A nanobody against the CCA-adding enzyme C-terminal domain-containing protein from Chloroflexota

The starting design was a 119-residue nanobody lying across a mostly helical face of its target, a CCA-adding enzyme C-terminal domain-containing protein from Chloroflexota. All structures here were modelled and all binding effects predicted from them, not measured.

Target sequence, possibly a single domain: MKRLNPPAKLTRVVKDTARLKLHLPLLNNPSLKPSEIYYFLQEYAPLAIKANIIAEDEPMIRQHLELFFSKLRYVKPCLNGEELQRLGIPAGTKLGEILEILHKARLDGEVTTKDDEEKLAQRLKP

Starting nanobody: EVQLVESGGGVVQPGGSLRLSCAASGSGSNFRSAAWYRQAPGKQRELVALITRGSVTLSADSVKGRFTISRVNAKDTVYLQMNSLRPEDTALYYCYMVTVTVDDTVEYWGQGTLVTVSS

This is the structural model for those sequences.
């Protein structure tokens, strides 16, 4: 009865649902940036997030969960690691740091085009 | 087996500072979120501050501007810098860390370190 590519196991989903529930008050803050919402929620199983959306009565918390589930979890930088290396950024720790900065900037609306991302990446080069 | 060991608790006057540390022993795991919780006598345990594997932090309103959570991932260590301490911050402070895989989420708790704020 083995599956080669199973979804997240029910155990993880159940545990993540309970764990996220206990941390939801942190989302009751109107000043949270999209990047803060993303990086807080990204470690939870999507079904656990969906379960908390269904159960949550606080509008601000539900709104932040819904924003992540419907939009933020799909946001990625336009540039990838290979493109950054072609811009002169060495592989390794620095590359990962720049990718994270680009990701946060895109999540927060600070960059909106690939060209804007390239300009930002050039400013972050060592 | 993973064990979380807290240190840095003690007795301090109002307005003082303490720095709590928590290290995972026996670890080879990539921890995700880490946090500090506290429990005052007769009250329920409450979240104080949380830090994601990256650098994103979130704090309870009661400690915003006074407490700063940080971490050093290479050492599996998390810190809580507590400034401008008040008597109501008196509590047992617990370290919390979590590991996440596609199959499971595992939560780890420390034994707690006592912080007493009194004149």
């Amino acid at each position: 009865m083995k599956r080669l590519n199973p979804p997240a196991k029910l155990t993880r989903v159940v545990k993540d649902t309970a764990r996220l529930k206990l941390h939801l008050p942190l989302l009751n803050n109107p000043s949270l940036k999209p990047s803060e919402i993303y990086y807080f929620l990204q470690e939870y199983a999507p079904l656990a997030i969906k379960a908390n959306i269904i159960a949550e009565d606080e509008p601000m918390i539900r709104q932040h969960l819904e924003l992540f589930f419907s939009k933020l979890r799909y946001v990625k930088p336009c540039l990838n690691g290979e493109e950054l290396q072609r811009l002169g950024i060495p592989a390794g720790t620095k590359l990962g740091e720049i990718l994270e900065i680009l990701h946060k900037a895109r999540l927060d609306g600070e960059v909106t085009t690939k060209d804007d991302e390239e300009k930002l990446a050039q400013r972050l080069k060592p | 087996e993973v064990q979380l060991v807290e240190s840095g608790g003690g007795v301090v006057q109002p307005g003082g500072s303490l720095r709590l540390s928590c290290a995972a022993s026996g670890s080879g795991s990539n921890f995700r979120s880490a946090a500090w919780y506290r429990q005052a006598p007769g009250k329920q345990r409450e979240l104080v501050a949380l830090i994601t594997r990256g650098s994103v932090t979130l704090s309870a309103d009661s400690v915003k501007g006074r407490f700063t959570i940080s971490r050093v991932n290479a050492k599996d260590t998390v810190y809580l810098q507590m400034n401008s301490l008040r008597p109501e911050d008196t509590a047992l402070y617990y370290c919390y860390m979590v590991t996440v895989t596609v199959d499971d989420t595992v939560e780890y708790w420390g034994q707690g370190t006592l912080v007493t704020v009194s004149s």

Numbering is sequential along each chain, not by an antibody scheme. The binder's L50, T52, V56 and L58 in CDR2, with framework L47, covered a largely nonpolar patch made of target H23, L26, L32, E36, Y39 and F40. CDR3 ran along a charged target helix bearing R12, K15, D16 and R19. Binder S33 in CDR1 hydrogen-bonded to target E43, and framework Y37 to target H23. Each candidate was made from the best design so far, the parent.

1. For predicted binding, Y96->W in CDR3 was detrimental. The tyrosine had rested against target H23; tryptophan kept that contact and reached R19 too, while binder L47 also met H23. These gains do not explain the result, though the larger ring may have fitted the space less comfortably. Y96 stayed.

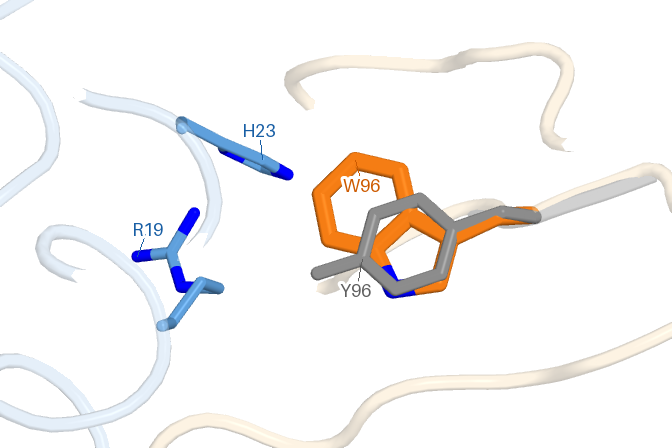
Y96->W beside target R19 and H23, with the old side chain gray, the new one orange and target residues blue. In every panel, a dashed line is a polar contact in that particular model; the text goes by what most predictions agree on, which may be fewer bonds.

2. Predicted affinity for the S55->T candidate stayed about the same. In CDR2, serine had only grazed target E100, whereas threonine hydrogen-bonded to E100 and K104. Such bonds may gain little when they merely replace bonds to water, and the replacement was not kept.

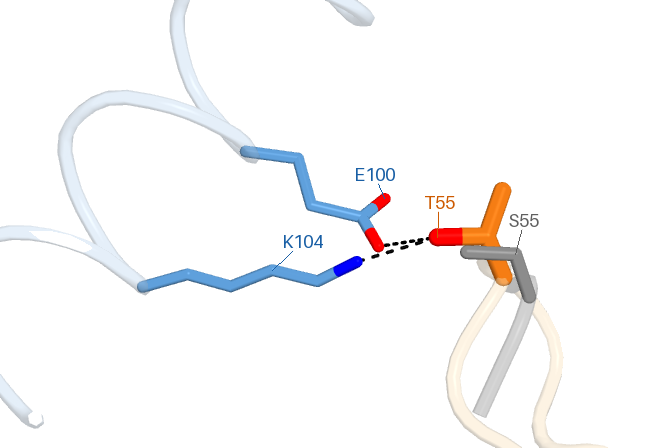
S55->T with target E100 and K104.

3. With V56->L in CDR2, the nanobody was predicted to bind more loosely. Valine had lain against target E36 and Y39, and leucine held only E36. The shorter, beta-branched side chain probably suited the surface beside the tyrosine ring better, and V56 remained.

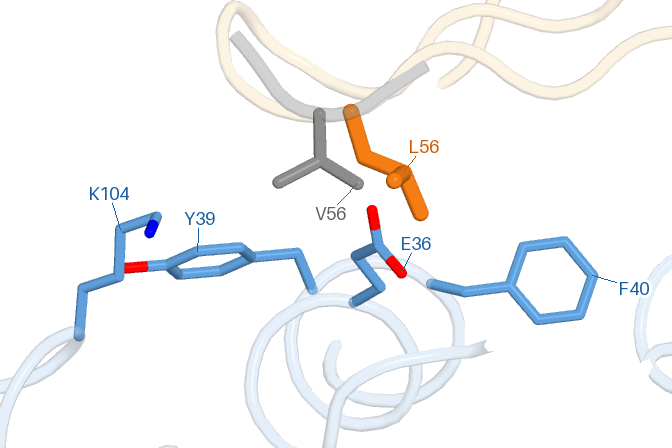
V56->L with target E36, Y39, F40 and K104.

4. As far as modelled binding went, S33->G in CDR1 was severely detrimental. Serine had hydrogen-bonded to target E43 through both backbone and side chain. Glycine scarcely reached it, and binder Y96 also came away from target H23. Removing the hydroxyl and making the backbone more flexible likely undid an anchor for the carboxylate. The parent was retained.

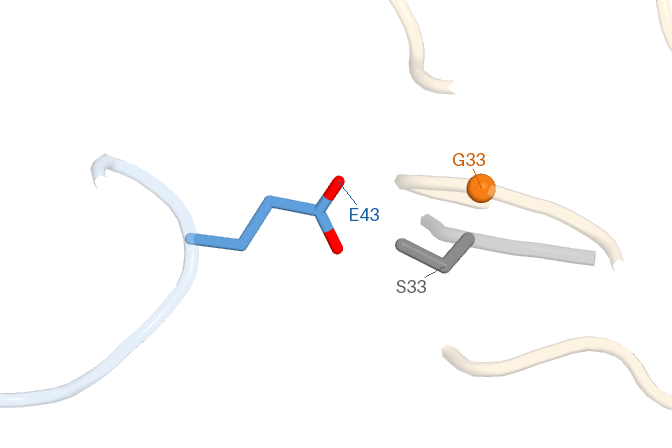
S33->G with target E43.

5. Predicted affinity went up with G54->E in CDR2. Glycine had offered only a glancing contact with target E100. Glutamate lay against target Y39 and hydrogen-bonded to Q42, so its methylenes and polar tip both seem to have found a use. This candidate became the parent.

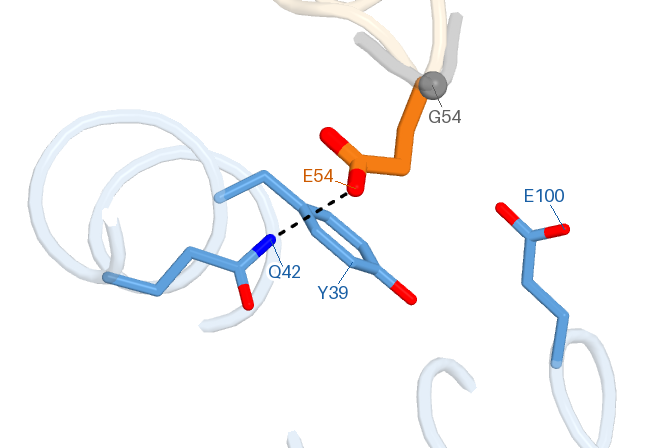
G54->E with target Y39, Q42 and E100.

6. The E54->W candidate was expected to bind far more loosely than its parent. Tryptophan made contact with target Y39, Q42 and E100, but the glutamate's hydrogen bond to Q42 was gone. A bulky ring was probably a poor match for this rather polar edge of the site. E54 was kept.

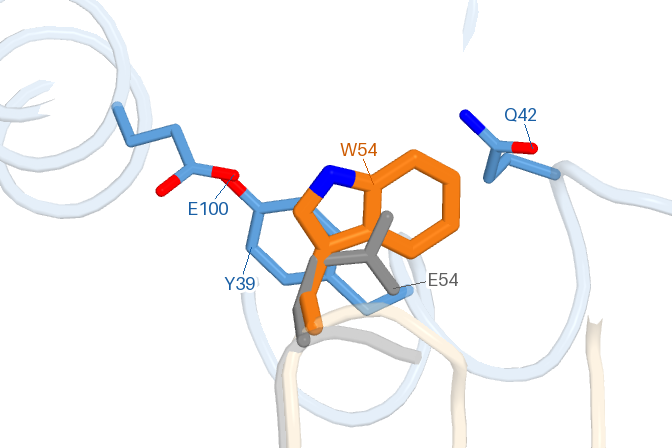
E54->W with target Y39, Q42 and E100.

7. For computed binding, T105->R in CDR3 was beneficial. Threonine had hydrogen-bonded to target D16, made a backbone hydrogen bond with K15 and leaned on R19. Arginine stretched along target K15, D16, R19 and Y44 and formed salt bridges with D16 and E43, the likely source of the gain. Its neighbours also rearranged around target R19: binder Y37 gained a hydrogen bond to it, E107 went from simple contact to a salt bridge, Y96 shifted to it from target H23, and binder V98 lost touch with it. R105 was carried forward with E54.

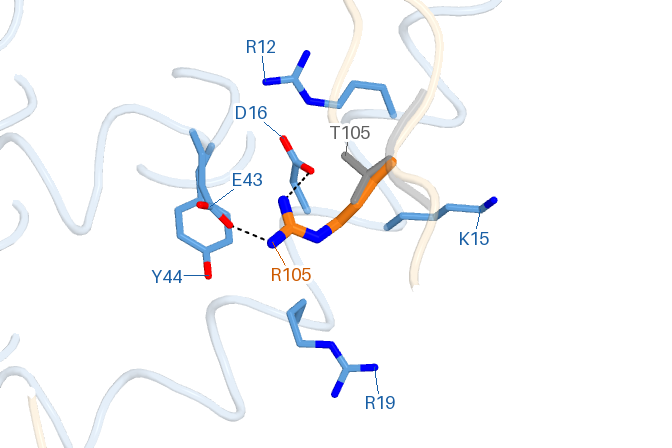
T105->R with target R12, K15, D16, R19, E43 and Y44.

8. Predicted affinity was essentially unchanged by V102->E in CDR3. Valine had brushed target K9 and R12, and glutamate formed a salt bridge with K9. That lysine sits in a loop, where an ion pair may be too mobile or exposed to add much. The parent stood.

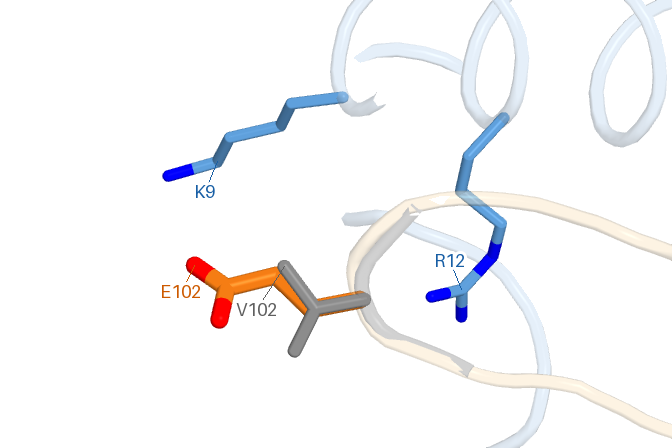
V102->E with target K9 and R12.

9. With L50->W in CDR2, modelled binding was looser. Leucine had fitted among target H23, L26 and F40, while tryptophan met only F40. Binder S33 lost its backbone hydrogen bond to target E43, binder E54 its bond to Q42, and binder L58 its contact with L32. New contacts from binder R32 to target Q42 and from E54 to target E100 did not compensate. The ring seems to have pushed the surrounding interface out of register, and L50 stayed.

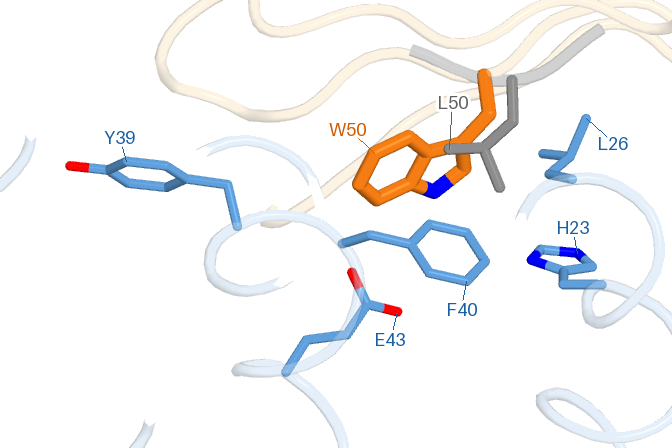
L50->W with target H23, L26, Y39, F40 and E43.

10. In terms of predicted binding, Y96->A was detrimental. The tyrosine in this parent lay against target R19. Alanine made no lasting contact, and binder Y37 lost its hydrogen bond to R19 as well. The ring probably helped hold that arginine in position, and the replacement was dropped.

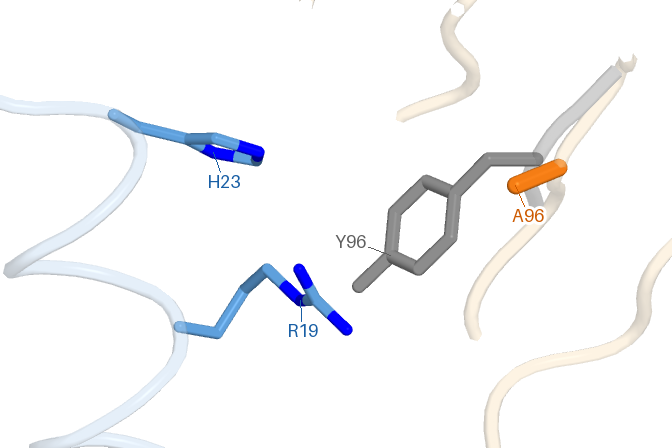
Y96->A with target R19 and H23.

11. Computed affinity for the Y96->F candidate stayed about level. Phenylalanine rested on target R19 as tyrosine had, so the hydroxyl appeared dispensable. Together with alanine, and tryptophan on an earlier parent, this suggested a preference for a single six-membered ring. The parent kept its tyrosine.

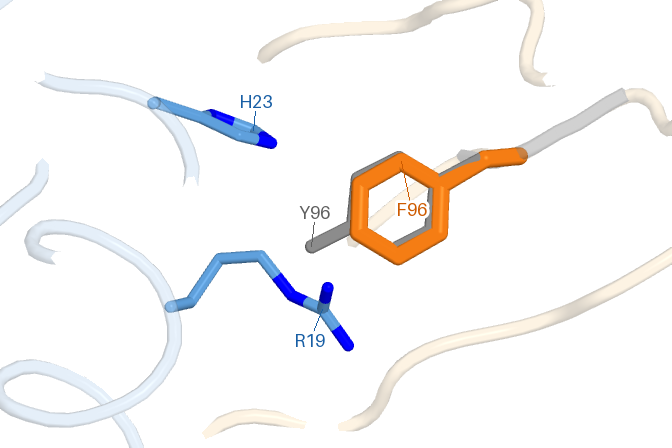
Y96->F with target R19 and H23.

12. Carrying S59->D in CDR2, the nanobody was predicted to bind much like the parent. Serine and aspartate alike only skimmed target L26, so the added charge had no partner and apparently caused no trouble. S59 remained.

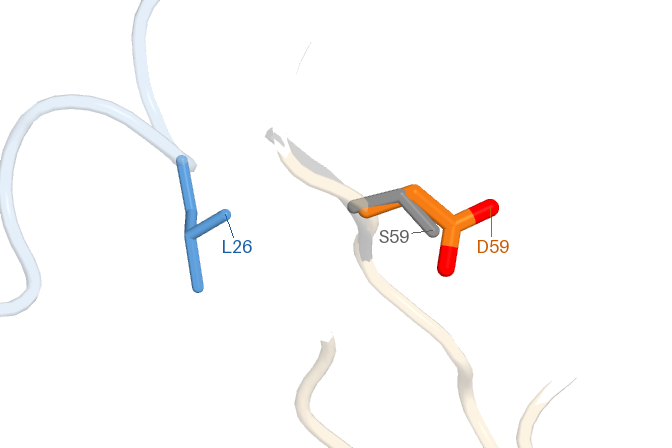
S59->D with target L26.

13. As far as predicted binding went, D103->W in CDR3 was neutral. Aspartate had touched target A8, and tryptophan extended the contact to K9. Extra surface on this outlying stretch of the target seemed to be worth little, and the replacement was not taken up.

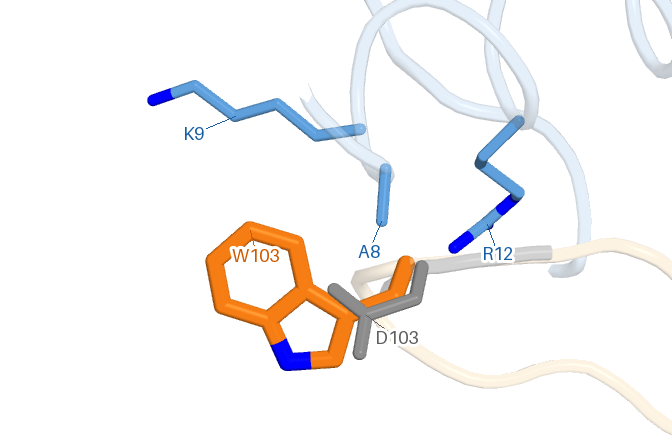
D103->W with target A8, K9 and R12.

14. Predicted affinity rose with L58->F in CDR2. Leucine had sat against target L26, L32 and F40; phenylalanine preserved those contacts and also reached E36. The broader, flat side chain probably filled this hydrophobic patch more completely, with target F40 as an aromatic neighbour. This candidate became the parent.

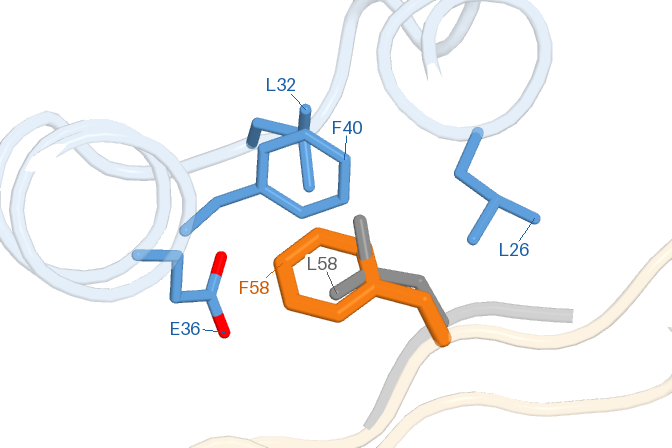
L58->F with target L26, L32, E36 and F40.

15. The F58->I candidate was modelled as binding much more loosely. Isoleucine still met target L26 and F40 but gave up L32 and E36. Since even leucine had reached L32, hydrophobicity alone was apparently insufficient, and a beta-branched chain seemed to lack the necessary shape and reach. F58 was retained.

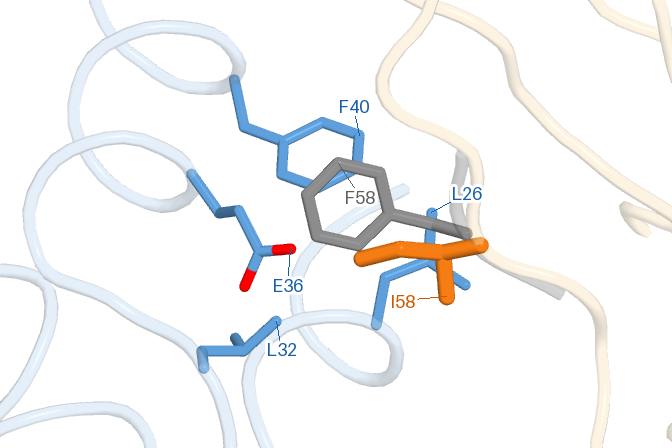
F58->I with target L26, L32, E36 and F40.

16. For computed binding, T101->E in CDR3 was neutral. Both residues made a backbone hydrogen bond to target R12, and glutamate added no salt bridge. The main chain appeared to do the work here, and T101 stayed.

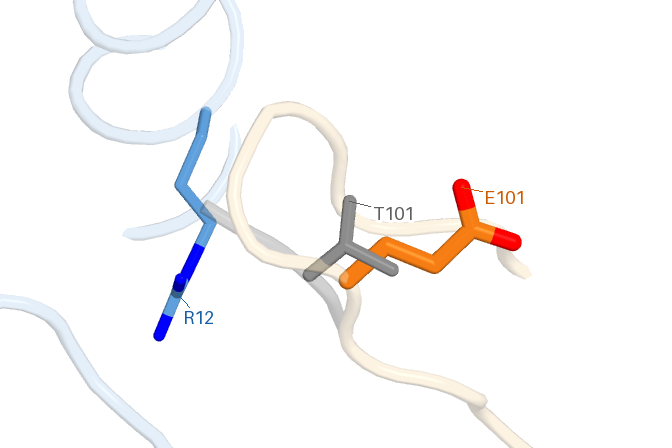
T101->E with target R12.

17. Predicted affinity held about steady with V102->Q. In place of valine's faint contacts with target K9 and R12, glutamine hydrogen-bonded to the backbone of target P7, and its own main chain paired with that of K9. The cost of ordering and desolvating these groups may have cancelled the benefit. The parent was unchanged.

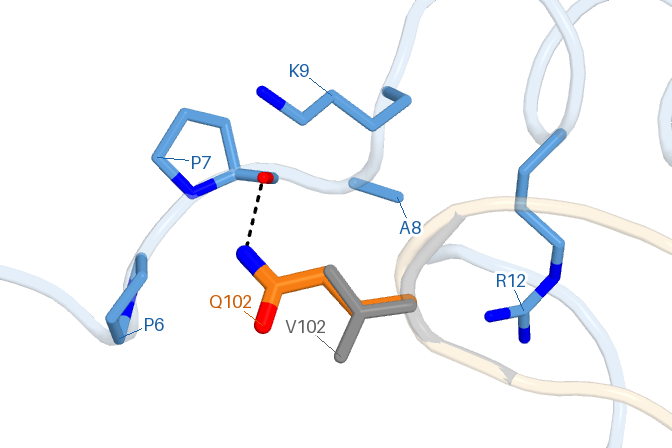
V102->Q with target P6, P7, A8, K9 and R12.

18. With V102->W, the nanobody was expected to bind about as tightly as the parent. Tryptophan settled against target K9, which valine had hardly reached. Acidic, polar and aromatic replacements had now all made contacts here without a predicted gain, suggesting a tolerant position on the rim. V102 was kept.

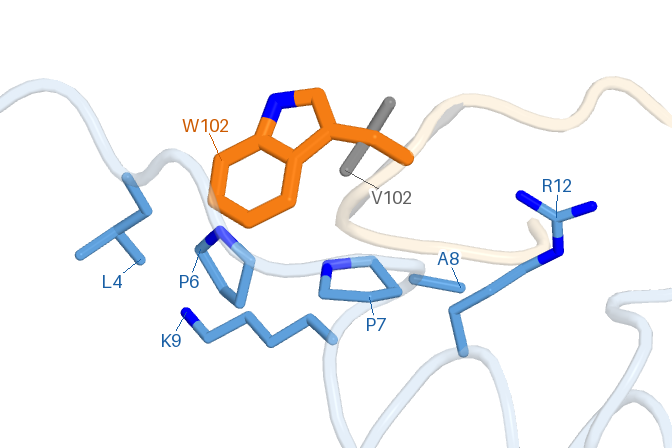
V102->W with target L4, P6, P7, A8, K9 and R12.

The best design was candidate 14, combining G54->E, T105->R and L58->F. Its predicted binding was far better than that of the start, and its interface was modelled with confidence.

Final nanobody: EVQLVESGGGVVQPGGSLRLSCAASGSGSNFRSAAWYRQAPGKQRELVALITRESVTFSADSVKGRFTISRVNAKDTVYLQMNSLRPEDTALYYCYMVTVTVDDRVEYWGQGTLVTVSS

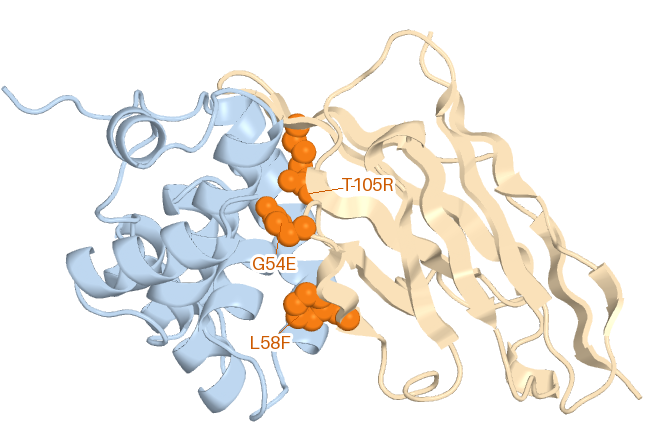
The whole final complex, with the target pale blue, the binder pale orange and the side chains that differ from the start as orange spheres.

Against this target, the predictions favor a closely fitted nonpolar surface over H23, L26, L32, Y39 and F40: on the binder, phenylalanine at 58, leucine at 50 and valine at 56. Around that patch they favor specific polar partners, with binder serine 33 holding target E43, arginine 105 bridging target D16 and E43, and glutamate 54 reaching target Y39 and Q42 despite the like charge of target E100 nearby. Target R19 is best served by tyrosine or phenylalanine at binder position 96, alongside binder Y37 and E107.

The predictions argue against tryptophan at binder positions 50, 54 or 96, against cutting 33 back to glycine or 96 to alanine, and against the seemingly mild choices of leucine at 56 or isoleucine at 58. The replacements tried at 55, 59 and 101 to 103 made little predicted difference, even when they added contacts, so fit in the hydrophobic patch and pairing with target D16, Q42 and E43 appear to matter more than extending the rim.